# Fitting a helical minibinder to ribosomal protein uL18

The site on this target, large ribosomal subunit protein uL18 from the TACK group of archaea, posed a problem of mixed chemistry. Lysines and arginines surrounded exposed strands and a tryptophan, so a binder had to accommodate positive charge, backbone polar groups and nonpolar patches together. All structures were computed, and every outcome reflects a predicted interface rather than a measured affinity.

Target sequence: MAKQYIQIFRRRREGKTNYHVRKKILLSKLPFLVIRIANKNAMLQLVKAEIEGDKVISSVHTKQLQKFGWPFSRKNTPACYLAGLMLGLRAKDKINSDIIVYMGISPYISGTRATAVIKGLLDSGLNVRVNPETLPDEERIRGEHIAEYAKKLKATDPSLYNKRFSNYIREGFNVEDMPKIFEEIKQKIIANGGWPK

Starting binder: HHHHDSGDEEEIMERLRELSEQLQNMIPEIQRLGEMLLESGDDEDDEEILDEFERLMRRYERLMDEYDELKERLENQ

Predicted structure:
């Protein structure tokens, strides 16, 4: 059986990986946050870098929000916050150090979505190295901006509202209720320690 | 497991090597399931893949807890 050590932030070619960043992570011995955002979903991991191969502390996928009853986009600011909270609650008793944010591999990480994840981790009780001025405000985290847009659209152009949000309406959900549903899902995540049931 | 050994440093180190190998062997499947979920839509087949991902992560985290506990014991010797 061949020995193979796994690096979570894998490189396809040697020139793609910043060896300086990898070396700093290894020397720090601090865990790091890996964020991978795709078109519809994100995957979040807390990782310890080791010479023999990375060790995962916890891994969360935004698709898991569906199991908590989240019916809306899994790539918006509220979803990213909830996923970060999920990750942090599962990891909080396993990490008693600062966490480094690692952003170097994904070219599509939104600043607001990434900082929403970090805010979720902070709210779970973990210490993340971040400039707090970059964190989104509570209104954006709760989706108040999205709900406000939906309310306005429903009042001024109901035809477009029904067309744009047809998937949610079909499932029995109103986008204008997002802050309420956000709070309900947040409480379920907290109650279950970040694990879906 | 050893019937003649009890609590010595060498036995702990052997268990740590075993756990490290098990943990490393699980990472590719965890990553593969995660990538499948990233690419898929709201397909019903996703729920089985998601359940497997969660089950694998729960097992991984339990093994990681044992690994961390044994490392701490080694450091306190």
């Amino acid at each position: 059986m061949a020995k193979q050590y796994i690096q979570i932030f894998r490189r396809r070619r040697e020139g793609k990986t910043n060896y300086h960043v990898r070396k700093k992570i290894l020397l720090s011995k601090l865990p790091f946050l890996v964020i991978r955002i795709a078109n519809k979903n994100a995957m979040l991991q807390l990782v310890k870098a080791e010479i023999e191969g990375d060790k995962v502390i916890s891994s969360v996928h935004t698709k898991q929000l569906q199991k908590f009853g989240w019916p809306f986009s899994r790539k918006n600011t509220p979803a990213c916050y909830l996923a970060g909270l999920m990750l942090g609650l599962r990891a909080k008793d396993k990490i008693n150090s600062d966490i480094i944010v690692y952003m170097g591999i994904s070219p599509y990480i939104s600043g607001t979505r990434a900082t929403a994840v970090i805010k979720g981790l902070l709210d779970s009780g973990l210490n993340v190295r971040v400039n707090p001025e970059t964190l989104p405000d509570e209104e954006r985290i709760r989706g108040e901006h999205i709900a406000e847009y939906a309310k306005k659209l429903k009042a001024t152009d109901p035809s477009l509202y029904n067309k744009r949000f047809s998937n949610y309406i079909r499932e029995g959900f109103n986008v204008e209720d997002m802050p309420k549903i956000f709070e309900e899902i947040k409480q379920k995540i907290i109650a279950n320690g970040g694990w879906p049931k | 497991h050893h019937h003649h050994d009890s609590g010595d440093e060498e036995e702990i180190m052997e268990r740590l090597r075993e756990l490290s190998e098990q943990l490393q062997n699980m990472i590719p499947e965890i990553q593969r399931l995660g990538e499948m979920l990233l690419e898929s839509g709201d397909d019903e087949d996703d729920e089985e893949i998601l359940d497997e991902f969660e089950r694998l992560m729960r097992r991984y985290e339990r093994l990681m807890d044992e690994y961390d506990e044994l490392k701490e014991r080694l450091e306190n010797q």

The 77-residue binder presented two helices to the site. Each step mutated the template, meaning the best design up to that point, and was compared with it.

## 1. Arg58Gln/Met64Trp

On the binder's second helix, Arg58 lay against target Trp195 and hydrogen-bonded to the backbone of target Pro196, while Met64 rested on target Lys55. In this binder, the pair sharply reduced predicted binding. No reliable complex emerged, and either the lost arginine contacts or the indole's bulk could have been responsible.

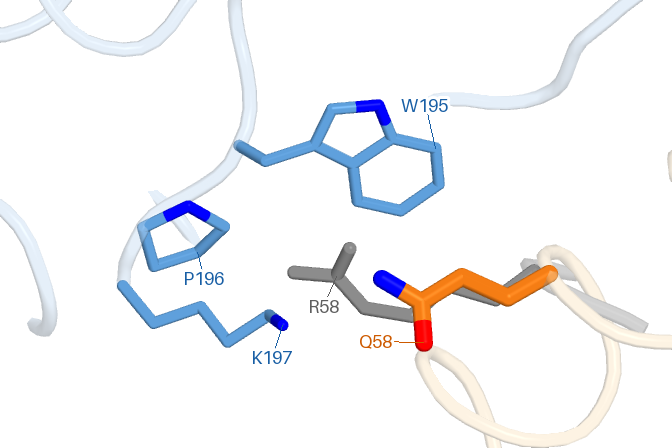
Arg58Gln near target Trp195 and Pro196, with the old side chain gray, the new one orange and target residues blue. Dashes in these pictures mark polar contacts in a single prediction; the text goes by what most predictions agree on, which may be fewer bonds.

## 2. Glu35Arg/Glu61Thr

Glu35, on the first helix, formed a salt bridge with target Arg36. Glu61, on the second, bridged to target Arg90 and Lys94 and also met target Ser58 and Trp195. The computed call was that binding fell steeply, with placement left uncertain. Removing two acids and adding a base probably suited this positive surface poorly.

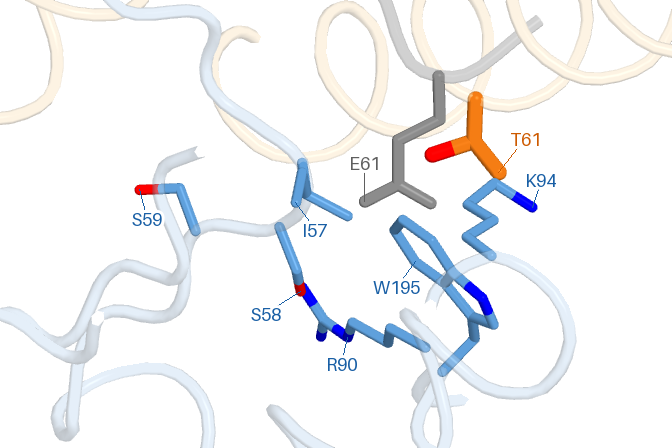
Glu61Thr beside target Ser58, Arg90, Lys94 and Trp195.

## 3. Ser20Val/Ile27Val

On the first helix, Ser20 hydrogen-bonded to target Lys55, and Ile27 touched target Ile6 and Val56. Against the template, the variant was predicted to be a far poorer binder, and it had no dependable orientation. Valine lacks serine's hydroxyl and is shorter than isoleucine, and either loss may have mattered.

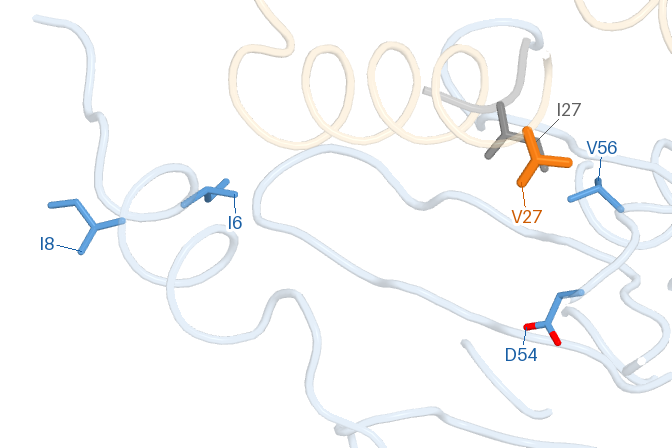
Ile27Val near target Ile6 and Val56.

## 4. His4Leu/Met57Thr

His4, near the N terminus, had no steady partner. Met57, on the second helix, covered target Ser58, Ser59 and Trp195. All told, the variant was predicted to bind more strongly, and it became the template.

Leu4 stayed off the interface, and Thr57 only grazed target Ser59, Arg90 and Trp195. Binder Gly34 and Leu38 gained backbone hydrogen bonds to target His61 and Asn41, respectively, while contacts with target Ile6 lapsed. The smaller residue may have let the helices settle differently, though neither mutation was tested alone.

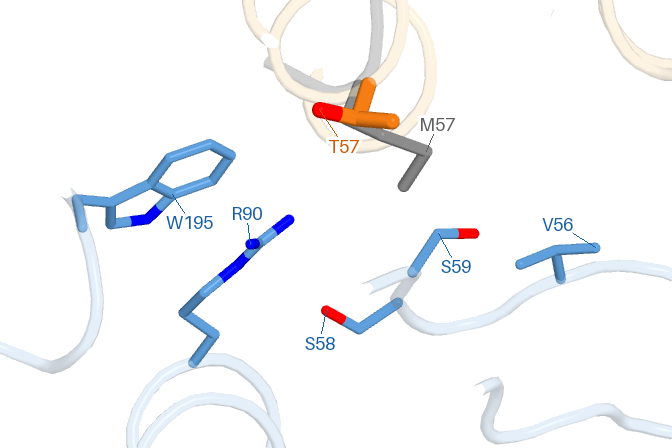
Met57Thr among target Ser58, Ser59, Arg90 and Trp195.

## 5. Gly34Gln/Glu35Lys

Gly34 made that backbone bond to target His61, and neighboring Glu35 paired with target Arg36. For this pair, the predicted call was binding greatly weakened relative to the template. The complex could not be modelled with confidence. Glutamine may have crowded a close backbone approach, and lysine would have set like charges together.

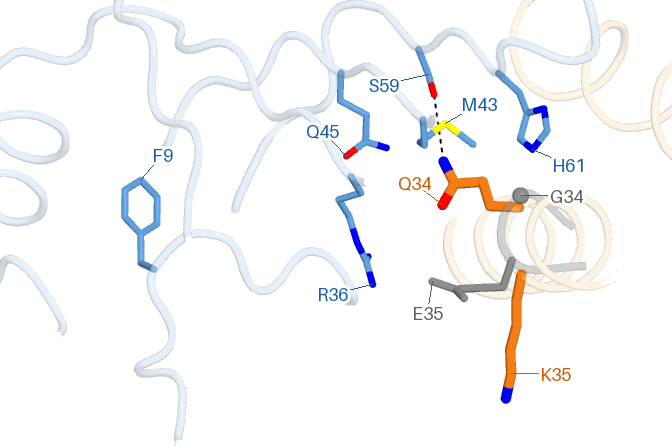
Gly34Gln/Glu35Lys near target Arg36, Gln45 and His61.

## 6. Glu44Lys/Arg58Pro

Glu44, in the loop between the helices, brushed target Lys63, and Arg58 engaged target Trp195 and Pro196. These mutations left predicted binding about the same and were not kept.

Lys44 had no steady contact. Pro58 still touched the tryptophan but lost the hydrogen bond, while binder Gly41 gained a backbone bond to target Arg74. Arginine thus seemed dispensable, even against a residue that often strains helices.

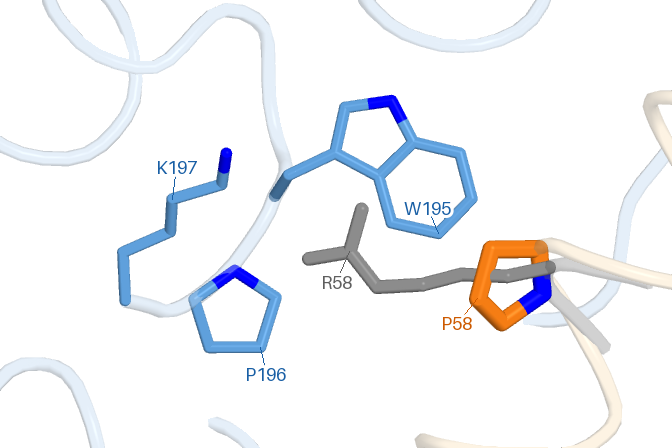
Arg58Pro beside target Trp195 and Pro196.

## 7. Glu54Ser/Glu61Phe/Tyr67Asn

All three positions lay on the second helix. Glu54 bonded to target Gln64 and Lys67, Glu61 to target Ser58 and Lys94, and Tyr67 to target Glu50 while leaning on target Lys55. The predicted call was binding far down, with no trustworthy arrangement. Losing both carboxylates was a plausible cause, though Tyr67 may also have counted.

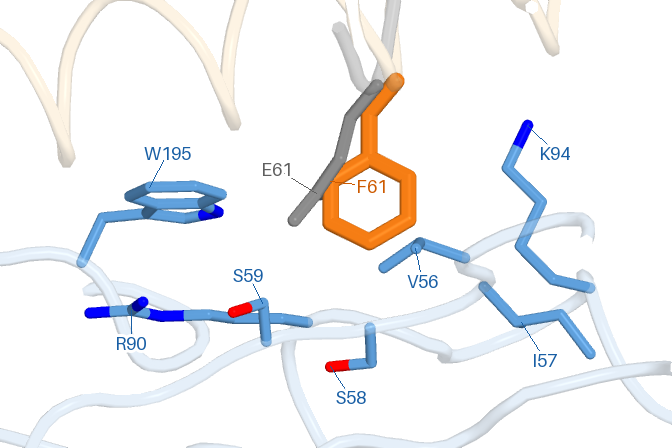
Glu61Phe among target Ser58, Arg90, Lys94 and Trp195.

## 8. Leu50Phe/Asp65Trp

Leu50 nestled against target Lys63, Gln64 and Lys67, and Asp65, farther along the second helix, paired with target Lys94. The variant was predicted to be a much poorer binder than the template, and its position was unresolved. Both replacements added bulk, and tryptophan also removed a complementary charge.

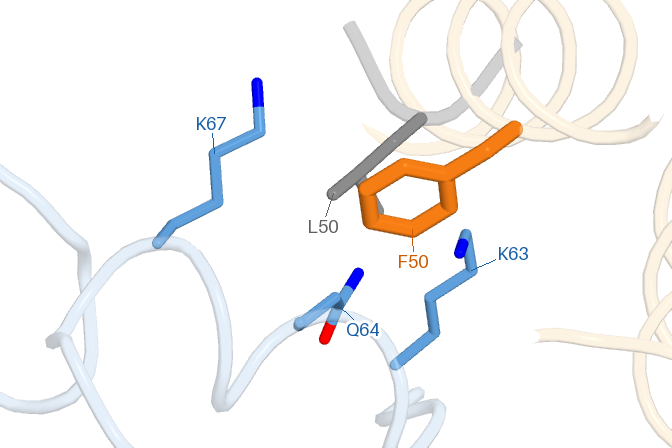
Leu50Phe facing target Lys63, Gln64 and Lys67.

## 9. Gln24Glu/Gly34Asn

Gln24, on the first helix, hydrogen-bonded to the backbone of target Asp54, and Gly34 bonded to target His61. Overall, the variant was expected to bind far more weakly, and no convincing complex formed. Glutamate cannot donate a hydrogen bond as glutamine does and may have been repelled by the aspartate. Asparagine may have crowded position 34, as suspected for glutamine.

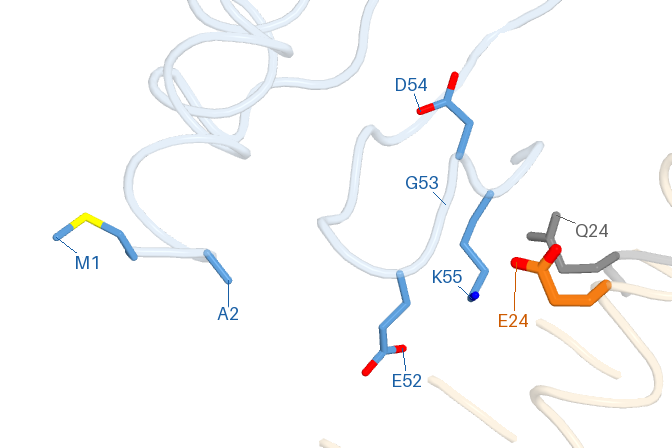
Gln24Glu near target Glu52, Gly53 and Asp54.

## 10. Glu44Asn/Arg58Lys

Glu44 again offered only a glancing touch on target Lys63, while Arg58 held target Trp195 and Pro196. The computed call was essentially unchanged, and the template stayed.

Asn44 found no steady partner, and Lys58 kept the tryptophan contact without the backbone bond. Binder Gly41 again reached target Arg74, while Glu54 left target Pro196. As in step 6, touching the indole appeared sufficient at position 58.

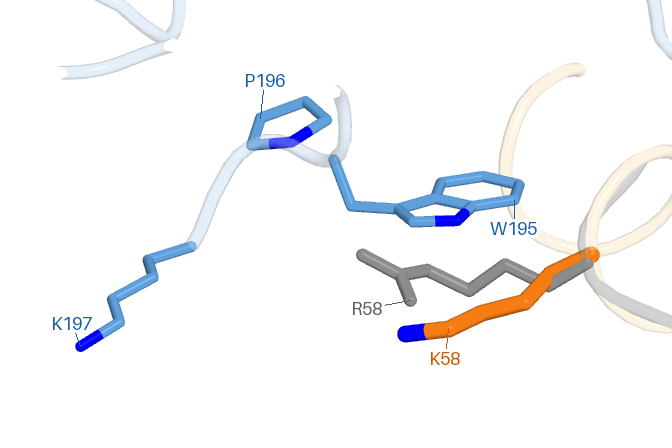
Arg58Lys beside target Trp195 and Pro196.

## 11. Leu38Ile/Glu54Tyr/Arg58Thr

Leu38, at the end of the first helix, contacted target Arg36, Ala38, Asn41 and Ala42, with backbone bonds to target Asn41 and His61. Glu54 paired with target Lys67, and Arg58 lay on target Trp195. Together, the mutations cut predicted binding severely, leaving no credible placement. Given the tolerance seen at 58, the lost Glu54 charge and isoleucine's branching near the backbone were likelier suspects.

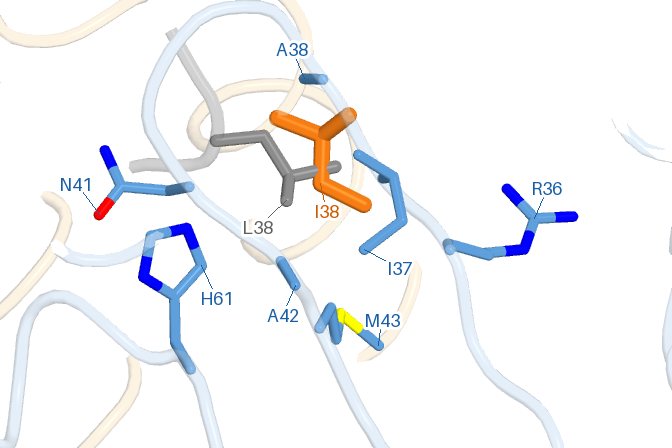
Leu38Ile near target Ala38, Asn41, Ala42 and His61.

## 12. Glu35Asn/Tyr60Trp/Tyr67Lys

Glu35 bridged to target Arg36. Tyr60, on the second helix, rested on target Val56 and bonded to its backbone, while Tyr67 met target Glu50 and Lys55. The modelled call was binding sharply down, with the geometry in doubt. A lost salt bridge, a larger ring against the strand and a lysine near target Lys55 could each have contributed.

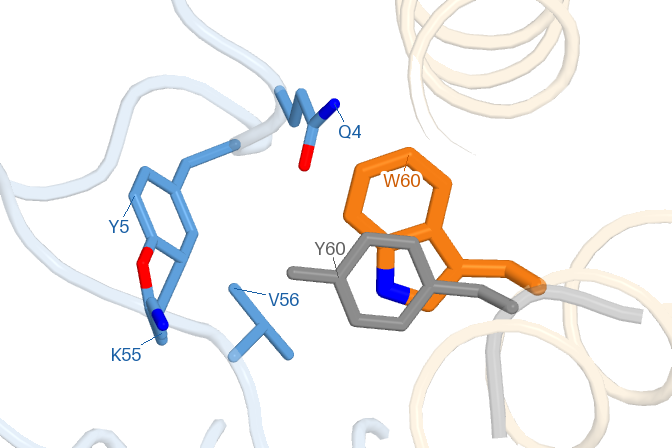
Tyr60Trp near target Lys55 and Val56.

## 13. Leu50Phe/Arg58Tyr

Leu50 touched target Lys63, Gln64 and Lys67, and Arg58 touched target Trp195 and Pro196. The variant was predicted to be a poorer binder than the template and was dropped.

Phe50 no longer reached target Lys67, and Tyr58 had no steady contact. Binder Leu38 and Gly41 lost backbone bonds, suggesting that the rings shifted the binder. The milder decline than in step 8, which shared Phe50, hinted that Asp65Trp had added to that earlier loss.

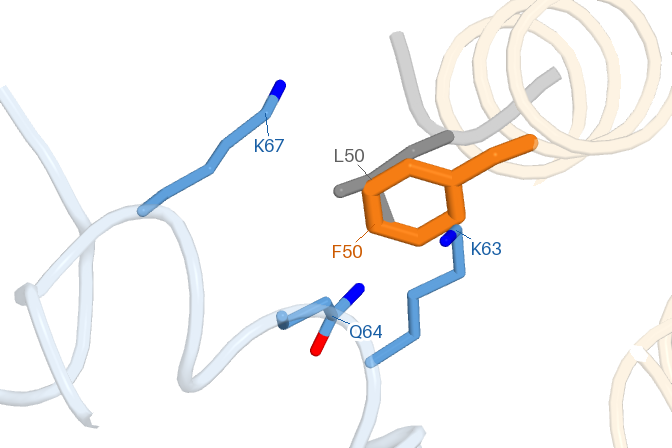
Leu50Phe beside target Lys63, Gln64 and Lys67.

## 14. Asp5Thr/Ser6Asp/Asp43Glu

Asp5 and Ser6, near the N terminus, and Asp43, in the connecting loop, all lacked steady target contacts. On balance, the variant was predicted to bind more strongly and became the template.

Thr5 and Asp6 stayed clear of the target, and Glu43 just reached target Asn167. Binder Pro28 regained target Ile6, and Gly41 bonded to target Arg74. That bond had also appeared in the neutral steps, so the contacts did not readily explain the gain.

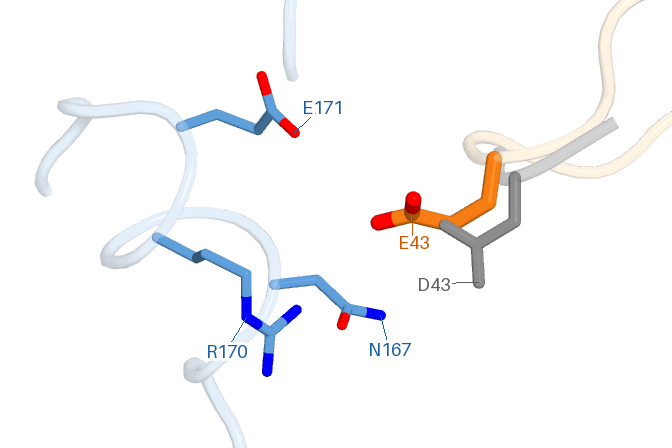
Asp43Glu near target Asn167, Arg170 and Glu171.

## 15. Glu44His/Phe53Trp/Lys71Glu

Glu44 skimmed target Lys63. On the second helix, Phe53 sat against target Met43, His61 and Gln64, and Lys71 lightly touched target Glu50. Predicted binding was weakened relative to the template, which was retained.

His44 made no steady contact. Trp53 left target Met43 and reached target Ser59 and Val60, while Glu71 paired with target Lys48 but approached the like-charged target Glu50. Binder Gln24, Pro28 and Gln31 lost contacts, perhaps because the larger ring displaced the first helix.

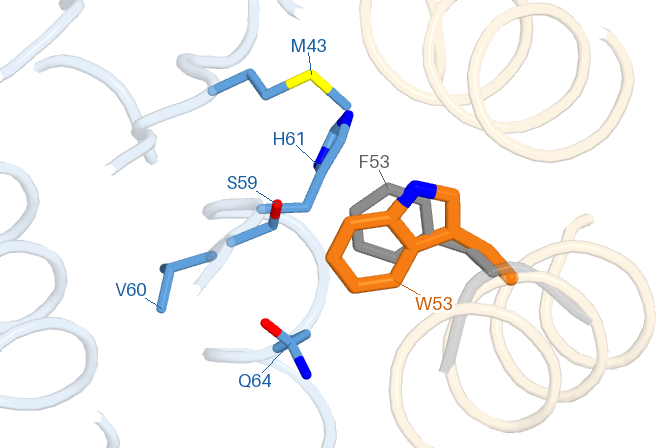
Phe53Trp among target Met43, Ser59, Val60, His61 and Gln64.

## 16. Leu38Ser/Tyr60Asn

Leu38 covered target Ala38, Asn41, Ala42 and Met43, with backbone bonds to target Asn41 and His61. Tyr60 lay on target Val56 and bonded to its backbone. The pair boosted predicted binding and was carried forward.

Ser38 hydrogen-bonded to target His61, and Asn60 kept the backbone bond to target Val56. Binder Leu37 and Asp46 gained polar links to target Lys63, although the Glu35 salt bridge and a Gln31 hydrogen bond disappeared. Small polar residues may have allowed closer seating, but their separate effects were unknown.

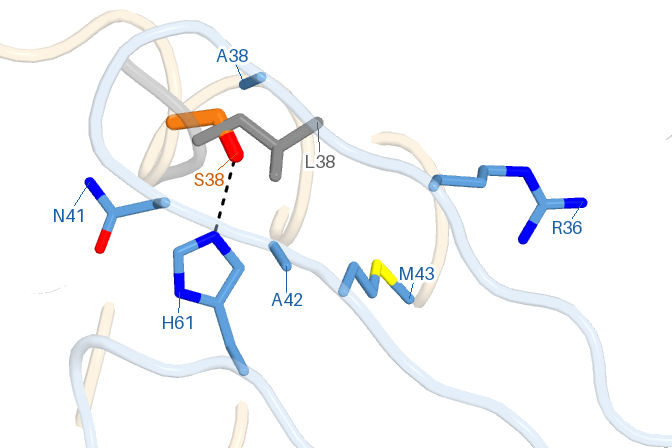
Leu38Ser near target Ala38, Asn41, Met43 and His61.

## 17. Asn60Leu/Glu61Gln

Asn60 bonded to the backbone of target Val56. Glu61 paired with target Arg90, bonded to target Ser58 and touched target Lys94 and Trp195. The predicted call was binding far down, so the template stood.

Leu60 touched target Val56 and Ile57 but lost the hydrogen bond. Gln61 kept the same neighbors, trading its salt bridge for a bond to the backbone of target Arg90. Binder Glu54 swung from target Lys67 to Arg90. Similar shape and added nonpolar contact apparently could not replace the lost polar interactions.

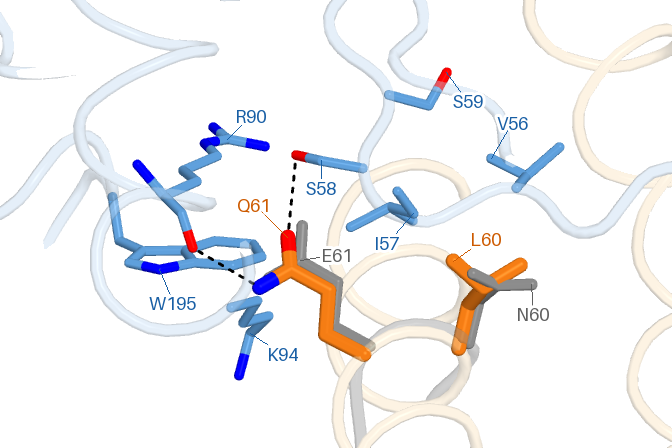
Asn60Leu/Glu61Gln near target Val56, Ser58, Arg90 and Lys94.

## The final design

The best design came from step 16 and carried His4Leu/Asp5Thr/Ser6Asp/Leu38Ser/Asp43Glu/Met57Thr/Tyr60Asn. It was predicted to bind far better than the starting binder, with a confidently modelled interface.

Final binder: HHHLTDGDEEEIMERLRELSEQLQNMIPEIQRLGEMLSESGDEEDDEEILDEFERLTRRNERLMDEYDELKERLENQ

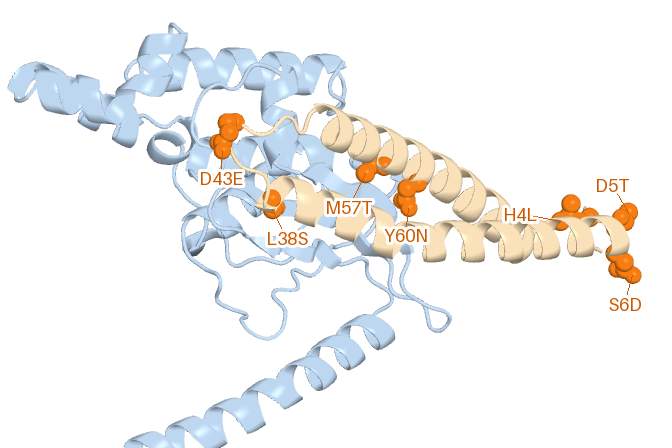
The whole final complex, with the target pale blue, the binder pale orange and side chains that differ from the start as orange spheres.

## What the predictions favored

Because mutations came in groups, these preferences remain inferences. The predictions favored acids facing the target's basic residues: binder Glu61 at target Arg90 and Lys94, Glu54 at target Lys67, and Asp65 at target Lys94. Every variant replacing one of these fared far worse. Variants replacing Glu35 did too, although the final design lacked its salt bridge.

Beside the target's strands, the predictions favored small residues and hydrogen bonds: binder Gly34 and Ser38 at target His61, Asn60 at the backbone of target Val56, and a compact Thr57. Binder Leu50 and Phe53 supplied nonpolar contact, and positions 44 and 58 were more permissive, provided that 58 still reached target Trp195. The changes to avoid were neutralizing or reversing the interface acids, adding a side chain at 34, and introducing larger rings at 50, 53, 60 or 64.